# Mutational analysis of a minibinder against DinB

The binder covers a mostly helical surface of the bacterial damage-inducible protein DinB, where a hydrophobic patch is bordered by loops bearing aromatic and basic side chains.

Target sequence: MLSKDYRYFILEFPLKGENMKTIFHAFAKYNQSVNLSILELTEPLSEEQIMMKTKAFFPSIFETMFHNLLSDLFWLTRFKGVFPESKALAGSEVISLDLRGLKKEYEPEYKKLFQHRRQADETISQLIGEIDENQLNSAVKYKNFKGDEVEGLLWKILLQWFNHQTHHRGQISVLLDMIDVKNDYSSMMNRI

Starting binder, 63 residues: VSRRDDDRREYRAFLEEVIDDVYERLGELADEEERRRGSRRPSGRSIYRRARRIAERILDQLD

Backbone model:
């Protein structure tokens, strides 16, 4: 009864067993919704606009969207080992992509990046829907981006994963502003 | 094929993608320096440090 101790109302919700699952469902829904909005904003842009370089470390809309997708595709390959019985991963077309030279494949046909972004988000949403509270509280072993074998709590890994997406979507928002494309996708509440 | 063999193959493919990106960025930096400073060539140790810094920053930003 937290509301009684703090002189304000807290909506009652189950604090046991279901809180993290509900939170990650909201993150997955938000992630897919905003990525779709970004695709709607970028689909009508010219190649010149998508490829326009700035002084940022990820210097274009294309490069930032690619970097964000590459991160997700690598995570999905590691999750094959964590969730060997996942239907979402077994049914996913992007799980079998060869990451080798993928950026160069997209450069002449960058709308293929958009297609794979949609497919990745569908896989992510389905995967999150398969995870239960016990799994979220479990440690998993995986190979990190540096190639080291590490162990971490699944909920911490997923939290980092969605936060990384939001970080780079913020960069994309600024890049869109630089080419006078109005964008407003910071609000989570309208999308969950 | 074992899960361990799949992990190695998938990591190698990912690493090759990062390496290609590093290589392209090094080329861009070399071109920029040529325009600003003329035709001075960086040392092998300088190239290694730049490549390492770029790779580390890419990897840090994936996570």
């Amino acid at each position: 009864m937290l509301s009684k101790d703090y002189r304000y109302f807290i909506l009652e919700f189950p604090l046991k067993g279901e809180n993290m699952k509900t939170i990650f469902h909201a993150f997955a829904k938000y992630n897919q919704s905003v990525n779709l909005s970004i695709l709607e904003l970028t689909e009508p842009l010219s190649e010149e606009q998508i490829m326009m370089k700035t002084k940022a470390f990820f210097p274009s809309i294309f490069e930032t969207m690619f970097h964000n997708l590459l991160s997700d595709l690598f995570w999905l390959t590691r999750f094959k080992g964590v969730f060997p019985e996942s239907k979402a991963l077994a049914g996913s077309e992007v799980i079998s992509l060869d990451l080798r030279g993928l950026k160069k494949e997209y450069e002449p046909e960058y709308k293929k990046l958009f297609q794979h972004r949609r497919q990745a988000d569908e896989t992510i949403s389905q995967l999150i829907g398969e995870i239960d509270e016990n799994q979220l509280n479990s440690a998993v072993k995986y190979k990190n981006f540096k190639g080291d074998e590490v162990e971490g709590l699944l909920w911490k890994i997923l939290l980092q994963w969605f936060n990384h997406q939001t970080h780079h979507r913020g960069q994309i928002s600024v890049l869109l502003d630089m080419i006078d494309v109005k964008n407003d996708y910071s609000s989570m509440m309208n999308r969950i | 094929v074992s899960r361990r063999d799949d992990d190695r193959r998938e990591y190698r493919a990912f690493l090759e993608e990062v390496i290609d990106d590093v290589y392209e960025r090094l080329g861009e930096l070399a071109d920029e320096e040529e325009r600003r400073r003329g035709s001075r060539r960086p040392s092998g140790r300088s190239i290694y440090r730049r490549a390492r810094r770029i790779a580390e920053r890419i990897l840090d930003q994936l996570d």

Target L70, F74 and F145 form the patch, flanked by the F57–F58 loop and the L99–K103 segment. The binder's first helix meets the patch and that segment, while its second runs past target F57 and ends near target H67 and S71. All structures and effects described here are model predictions, untested by experiment. Each mutant is compared with the template, the best design up to that point.

## D7S and I54Y

In the starting binder, D7 grazes target K143 and I54 grazes target F57. The double mutant is predicted to bind less avidly than the template. It cannot be placed reliably on the target, so no contacts are available to explain the loss.

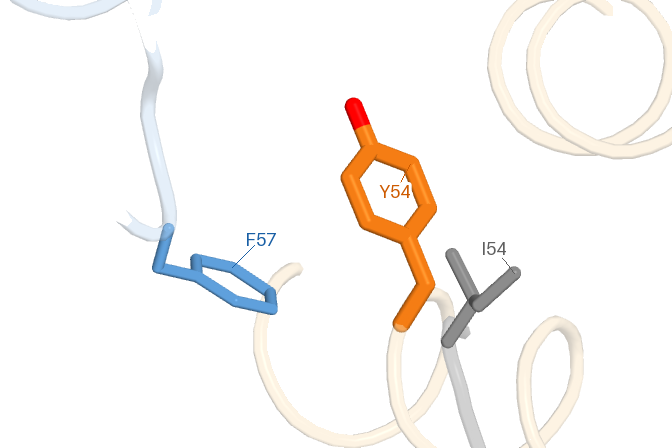
I54Y beside target F57, with the old side chain in gray, the new one in orange and target residues in blue. Throughout, dashed lines are the polar contacts of just the one model drawn; the description keeps to bonds found in a majority of the models.

## Y48R, I54Y and L62I

Binder Y48 has no stable target contact, I54 lies at the edge of target F57, and L62 rests against target H67, S71 and F145. Predicted binding is weakened relative to the template. Again no dependable bound arrangement emerges, and the starting design is retained.

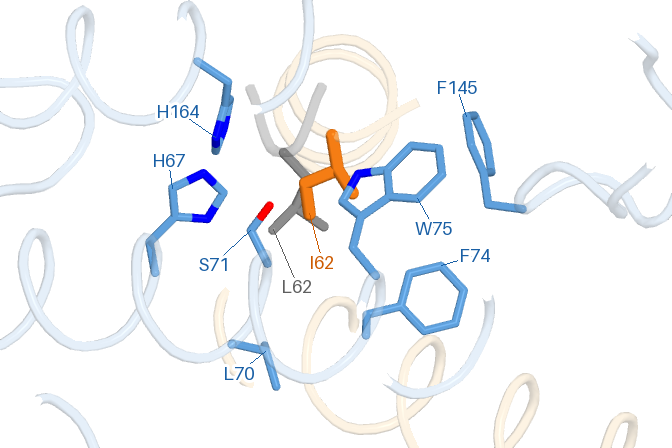
L62I among target H67, L70, S71, F74, W75 and F145.

## L29E and L62I

Binder L29 makes no lasting contact with the target, whereas L62 touches target H67, S71 and F145. The computed verdict is a large gain, and this mutant becomes the template.

The binder shifts, with I62 meeting target L70, S71 and F74 and its backbone hydrogen-bonding to S71 and W75. Binder Y11 gains contact with target F145, and binder F14 and E17 with target R100. The β-branched isoleucine may seat the helix end better, although E29 could contribute without touching the target.

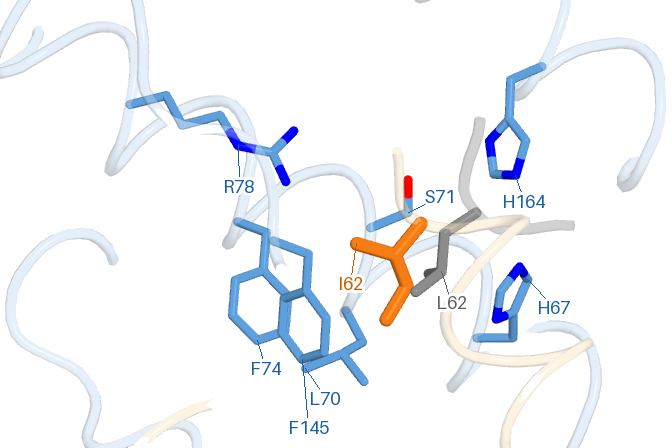
L62I with target H67, L70, S71, F74, R78 and F145.

## E17D and I62Q

Binder E17 lies against target R100 and hydrogen-bonds to the G101 backbone, while binder I62 occupies the hydrophobic patch. The predicted effect on binding is a reduction. D17 forms a salt bridge with target R100 but lacks the backbone bond, and Q62 stays on the patch, hydrogen-bonding to target H67. Shorter reach at 17 or the cost of burying an amide at 62 could be responsible.

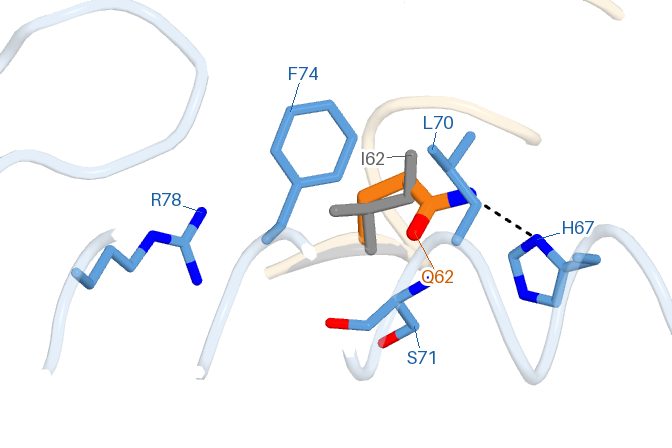
I62Q beside target H67, L70, S71, F74 and R78.

## I47N and I62L

Binder I47 lies outside the interface, and I62 contacts target L70, S71 and F74. The modelled interaction suffers. The restored leucine still covers the patch, but its backbone bonds to target R78 in place of S71 and W75. This fits a preference for isoleucine, though N47, also outside the interface, may destabilize the binder's helix.

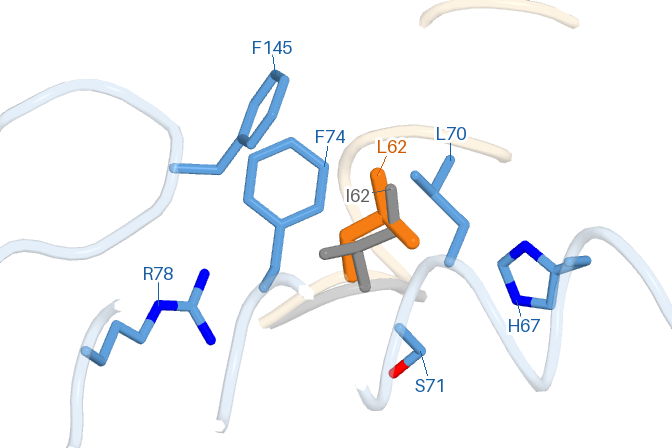
I62L among target H67, L70, S71, F74, R78 and F145.

## Y11K, E17Q and R57H

Binder Y11 touches target F145 and K146, E17 engages target R100 and G101, and R57 leans on target F57. Computationally, the triple mutant binds far less favorably than the template. Its position on the target is uncertain, and with three contact sites altered together, the loss cannot be assigned to any one.

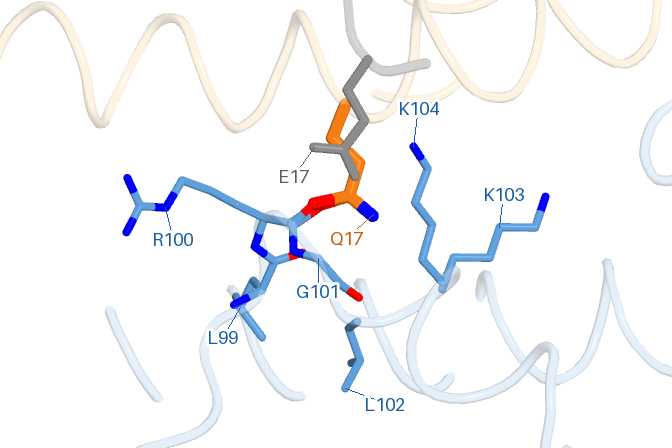
E17Q next to the target segment from L99 to K104.

## A13F, D21Q and E24Y

Binder A13 touches target R100, D21 forms a salt bridge with target K103 near the acidic E63 and E107, and binder E24 has no regular partner. This mutant is expected to bind much less avidly than the template. No reliable complex is obtained, so a lost salt bridge and crowding by the new rings remain conjectures.

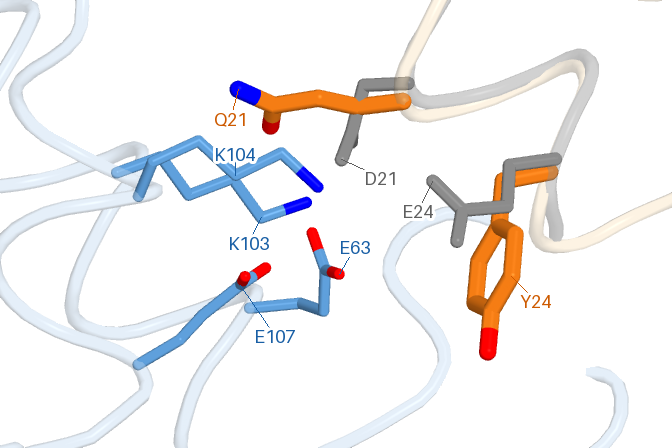
D21Q and E24Y, overlaid on the template's pose, with target E63, K103, K104 and E107.

## D7S, R12E and I54Y

Binder D7 pairs with target K143 and touches G147. Binder R12 makes no stable contact, and I54 rests on target F57. Predicted binding is improved, and all three mutations pass into the template.

S7 keeps the contact with target G147, while Y54 lies against target F57 and adds a hydrogen bond to its backbone, a plausible source of the gain. D7S and I54Y were unfavorable in the starting design, so their value seems to depend on the shifted pose or on R12E, although E12 has no steady target partner.

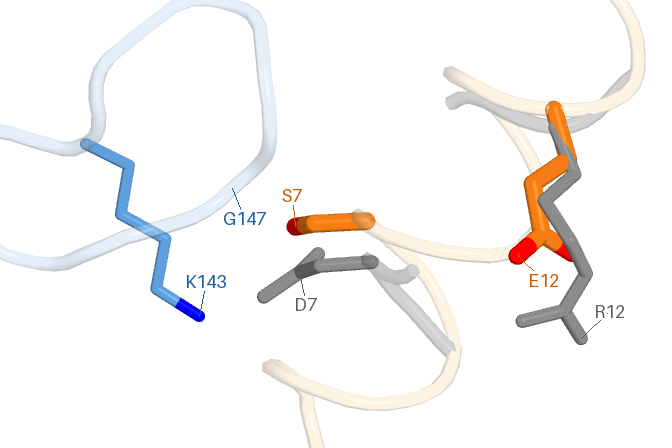
D7S and R12E with target K143 and G147.

## R3E and R8D

Binder R3 hydrogen-bonds through its backbone to target K143, and R8 only brushes target K146. The computed verdict is neutral, and the template is kept. Both acidic replacements make only glancing contact with these lysines, which suggests that they are too peripheral for complementary charge to help.

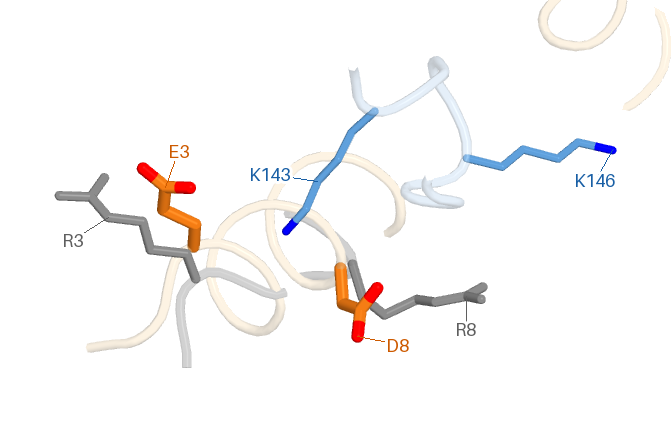
R3E and R8D near target K143 and K146.

## A13P and Y54V

Binder A13 now only grazes target R100, while Y54 both contacts and hydrogen-bonds to target F57. The expected effect on binding is a reduction. V54 preserves the contact but cannot make the bond. P13 remains marginal to the interface, but proline may distort the first helix, so either mutation could carry the cost.

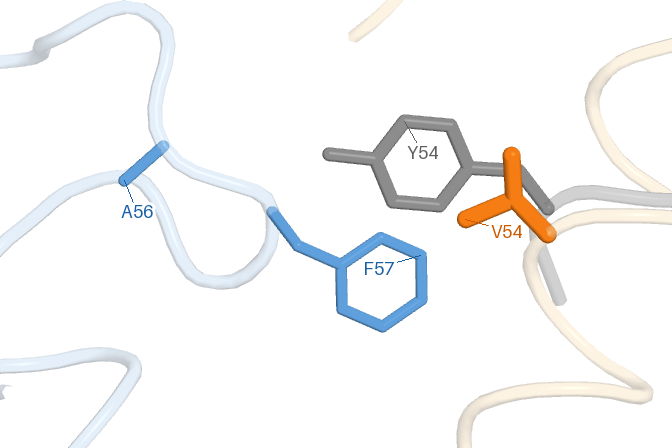
Y54V beside target A56 and F57.

## E10L and R57Y

Binder E10 has no consistent partner in the template, and R57 lies against target F57. The predicted interaction suffers greatly. L10 reaches target F74 and Y57 still touches target F57, but binder Y54 loses its hydrogen bond and binder E17 its salt bridge to target R100. The added hydrophobic contact apparently does not repay these losses.

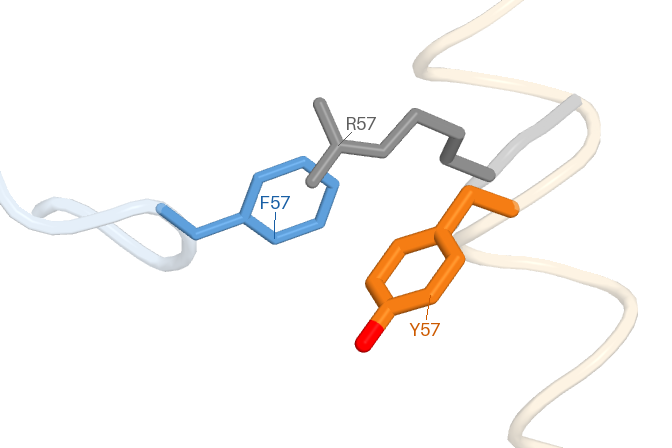
Binder R57Y against target F57.

## Y11F and D21N

Binder Y11 rests on target F145 and K146, and D21 pairs with target K103. Computationally, the mutant binds far less favorably than the template. F11 keeps both ring contacts, whereas N21 only skims target K103 and K104. The missing salt bridge is a likely cause, although removal of the tyrosine hydroxyl may also matter.

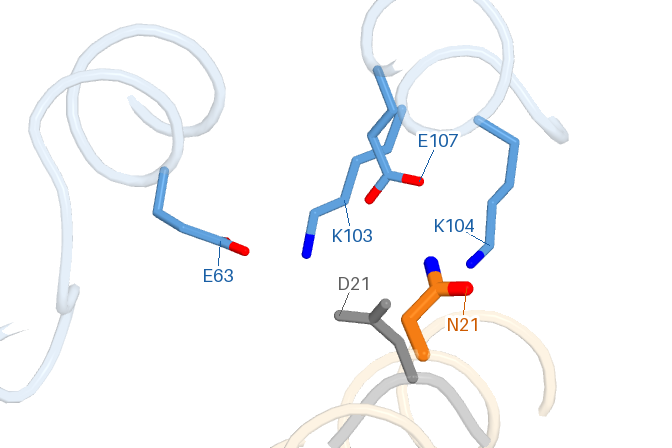
D21N with target E63, K103, K104 and E107.

## Y54F and I58L

Binder Y54 hydrogen-bonds to the backbone of target F57, and I58 sits against target F57 and F58. The mutant is predicted to bind much less avidly than the template. Both replacements keep their nonpolar contacts, but F54 lacks the hydroxyl needed for the bond. As with Y54V, this points to a role for that bond, though the altered branching at 58 may share the blame.

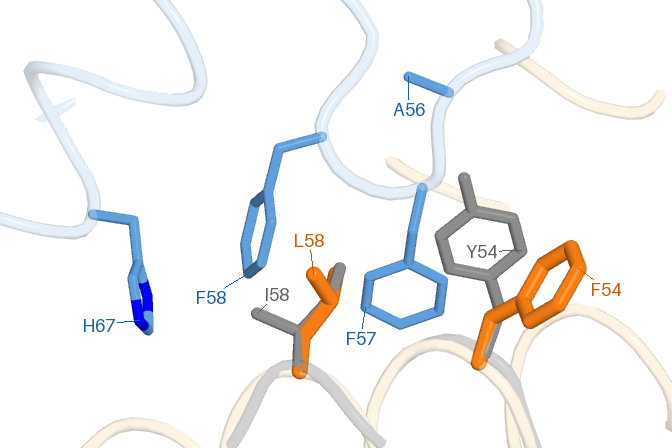
I58L and Y54F beside target A56, F57, F58 and H67.

## S7F and E17R

Binder S7 touches target G147, while E17 bonds to target R100 and the G101 backbone. Predicted binding is greatly weakened. F7 adds contact with target K143, but R17 hardly engages target R100, and binder F14 loses target L70 and L99. Repulsion between the arginines is a reasonable explanation, with the bulk of F7 a possible contributor.

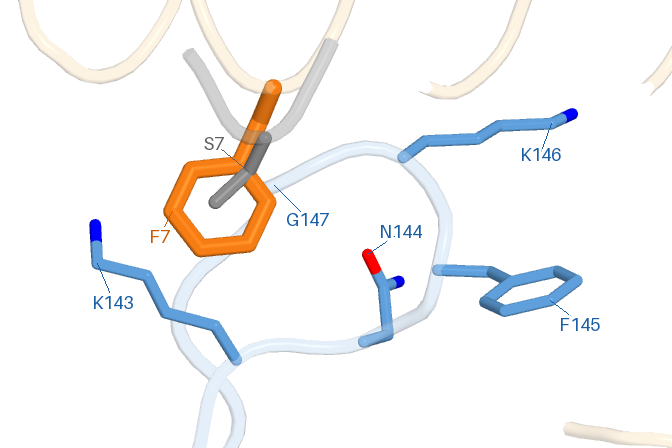
S7F alongside the target segment from K143 to G147.

## Y11F and D21E

Binder Y11 contacts target F145 and K146, and D21 bridges to target K103 close to E63 and E107. The computed verdict is a loss. F11 retains its contacts and E21 the salt bridge, so the contacts do not explain the decline. It is smaller than with Y11F and D21N, however, and because those mutants differ only at 21, negative charge there appears useful.

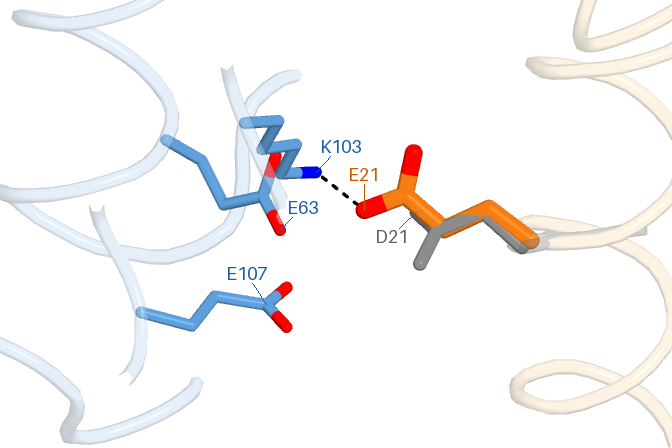
D21E among target E63, K103 and E107.

## Y11I, I62K and D63N

Binder Y11 and I62 both touch target F145, with I62 spanning the hydrophobic patch. The binder's terminal D63 forms a salt bridge with target R78 and hydrogen bonds with target F145 and Q160. The predicted effect on binding is a large reduction.

The binder moves: K62 leaves the patch for target H164, I11 meets target F74, R78 and F145, and N63 keeps only its backbone bond to target Q160. The patch probably accommodates lysine poorly, and the terminal salt bridge is lost as well.

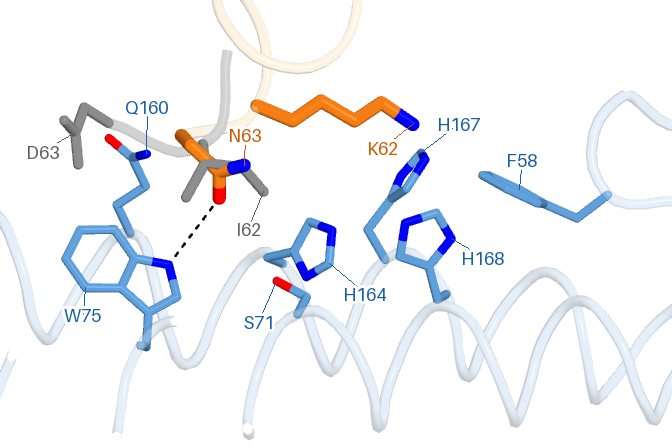
I62K and D63N, with the old binder overlaid on the new pose, near target S71, W75, Q160, H164 and H168.

## F14L and Q61S

Binder F14 contacts target L70, F74, L99, R100 and F145. Binder Q61 touches target F58 and bonds through its backbone to target H67 and H164. The modelled interaction is essentially unaffected, and the template stands. L14 gives up target L70 and F74, while S61 hydrogen-bonds to target H67. Both positions may tolerate smaller residues, or the two effects may cancel.

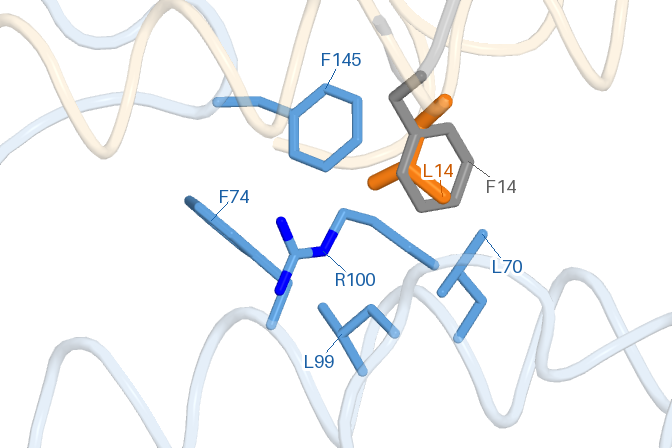
F14L among target L70, F74, L99, R100 and F145.

## D21A and D63A

Binder D21 and D63 form salt bridges with target K103 and R78, respectively. The double mutant is computed to bind less favorably than the template. A21 has no lasting contact, and A63 merely touches target W75. Removal of the charge pairs probably accounts for the loss, though their contributions cannot be separated.

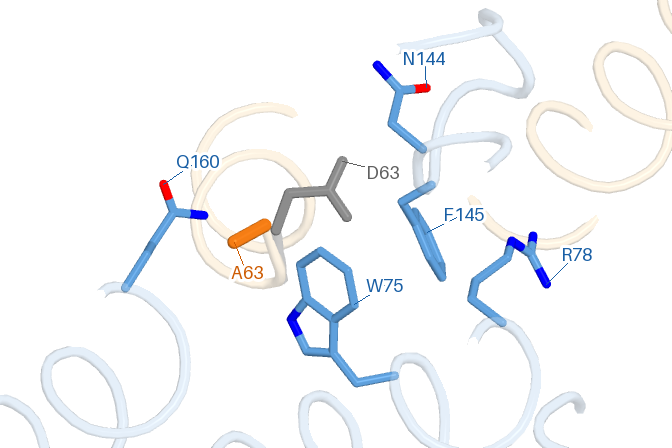
D63A with target W75, R78, N144, F145 and Q160.

## The resulting design

The best design carries D7S, R12E, L29E, I54Y and L62I. It is predicted to bind far better than the starting binder, and its interface is modelled with confidence.

Final sequence: VSRRDDSRREYEAFLEEVIDDVYERLGEEADEEERRRGSRRPSGRSIYRRARRYAERILDQID

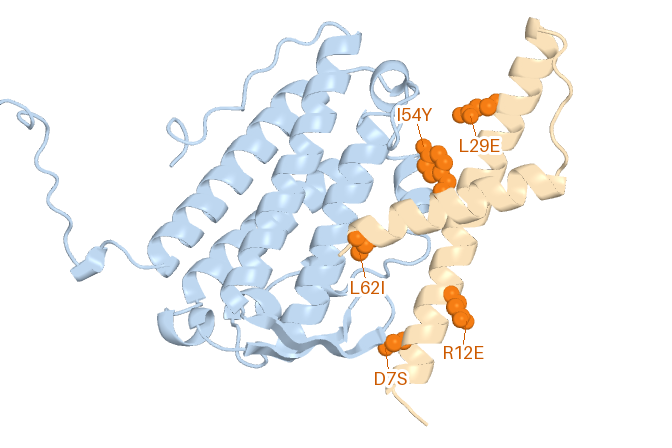
The final complex, with DinB in pale blue, the binder in pale orange and the side chains that differ from the start as orange spheres.

## What DinB favors in a binder

The predictions favor a nonpolar center, with binder I62 against target L70, F74 and F145, Y11 on target F145 and K146, and a hydrophobic residue at 14, where leucine passes alongside Q61S. At the target's F57 loop they favor binder Y54, whose hydroxyl can reach the backbone, supported by binder R57 and I58. Around this center, they favor acidic binder residues E17, D21 and D63, paired with target R100, K103 and R78, respectively.

Because every mutant carries several mutations, these preferences are inferred from combinations. The predictions argue against polar or charged residues at binder position 62, neutralizing or reversing the three acids, replacing either interface tyrosine, and placing proline in the first helix. Added hydrophobic contact brings no predicted benefit where existing salt bridges and hydrogen bonds are lost along with it.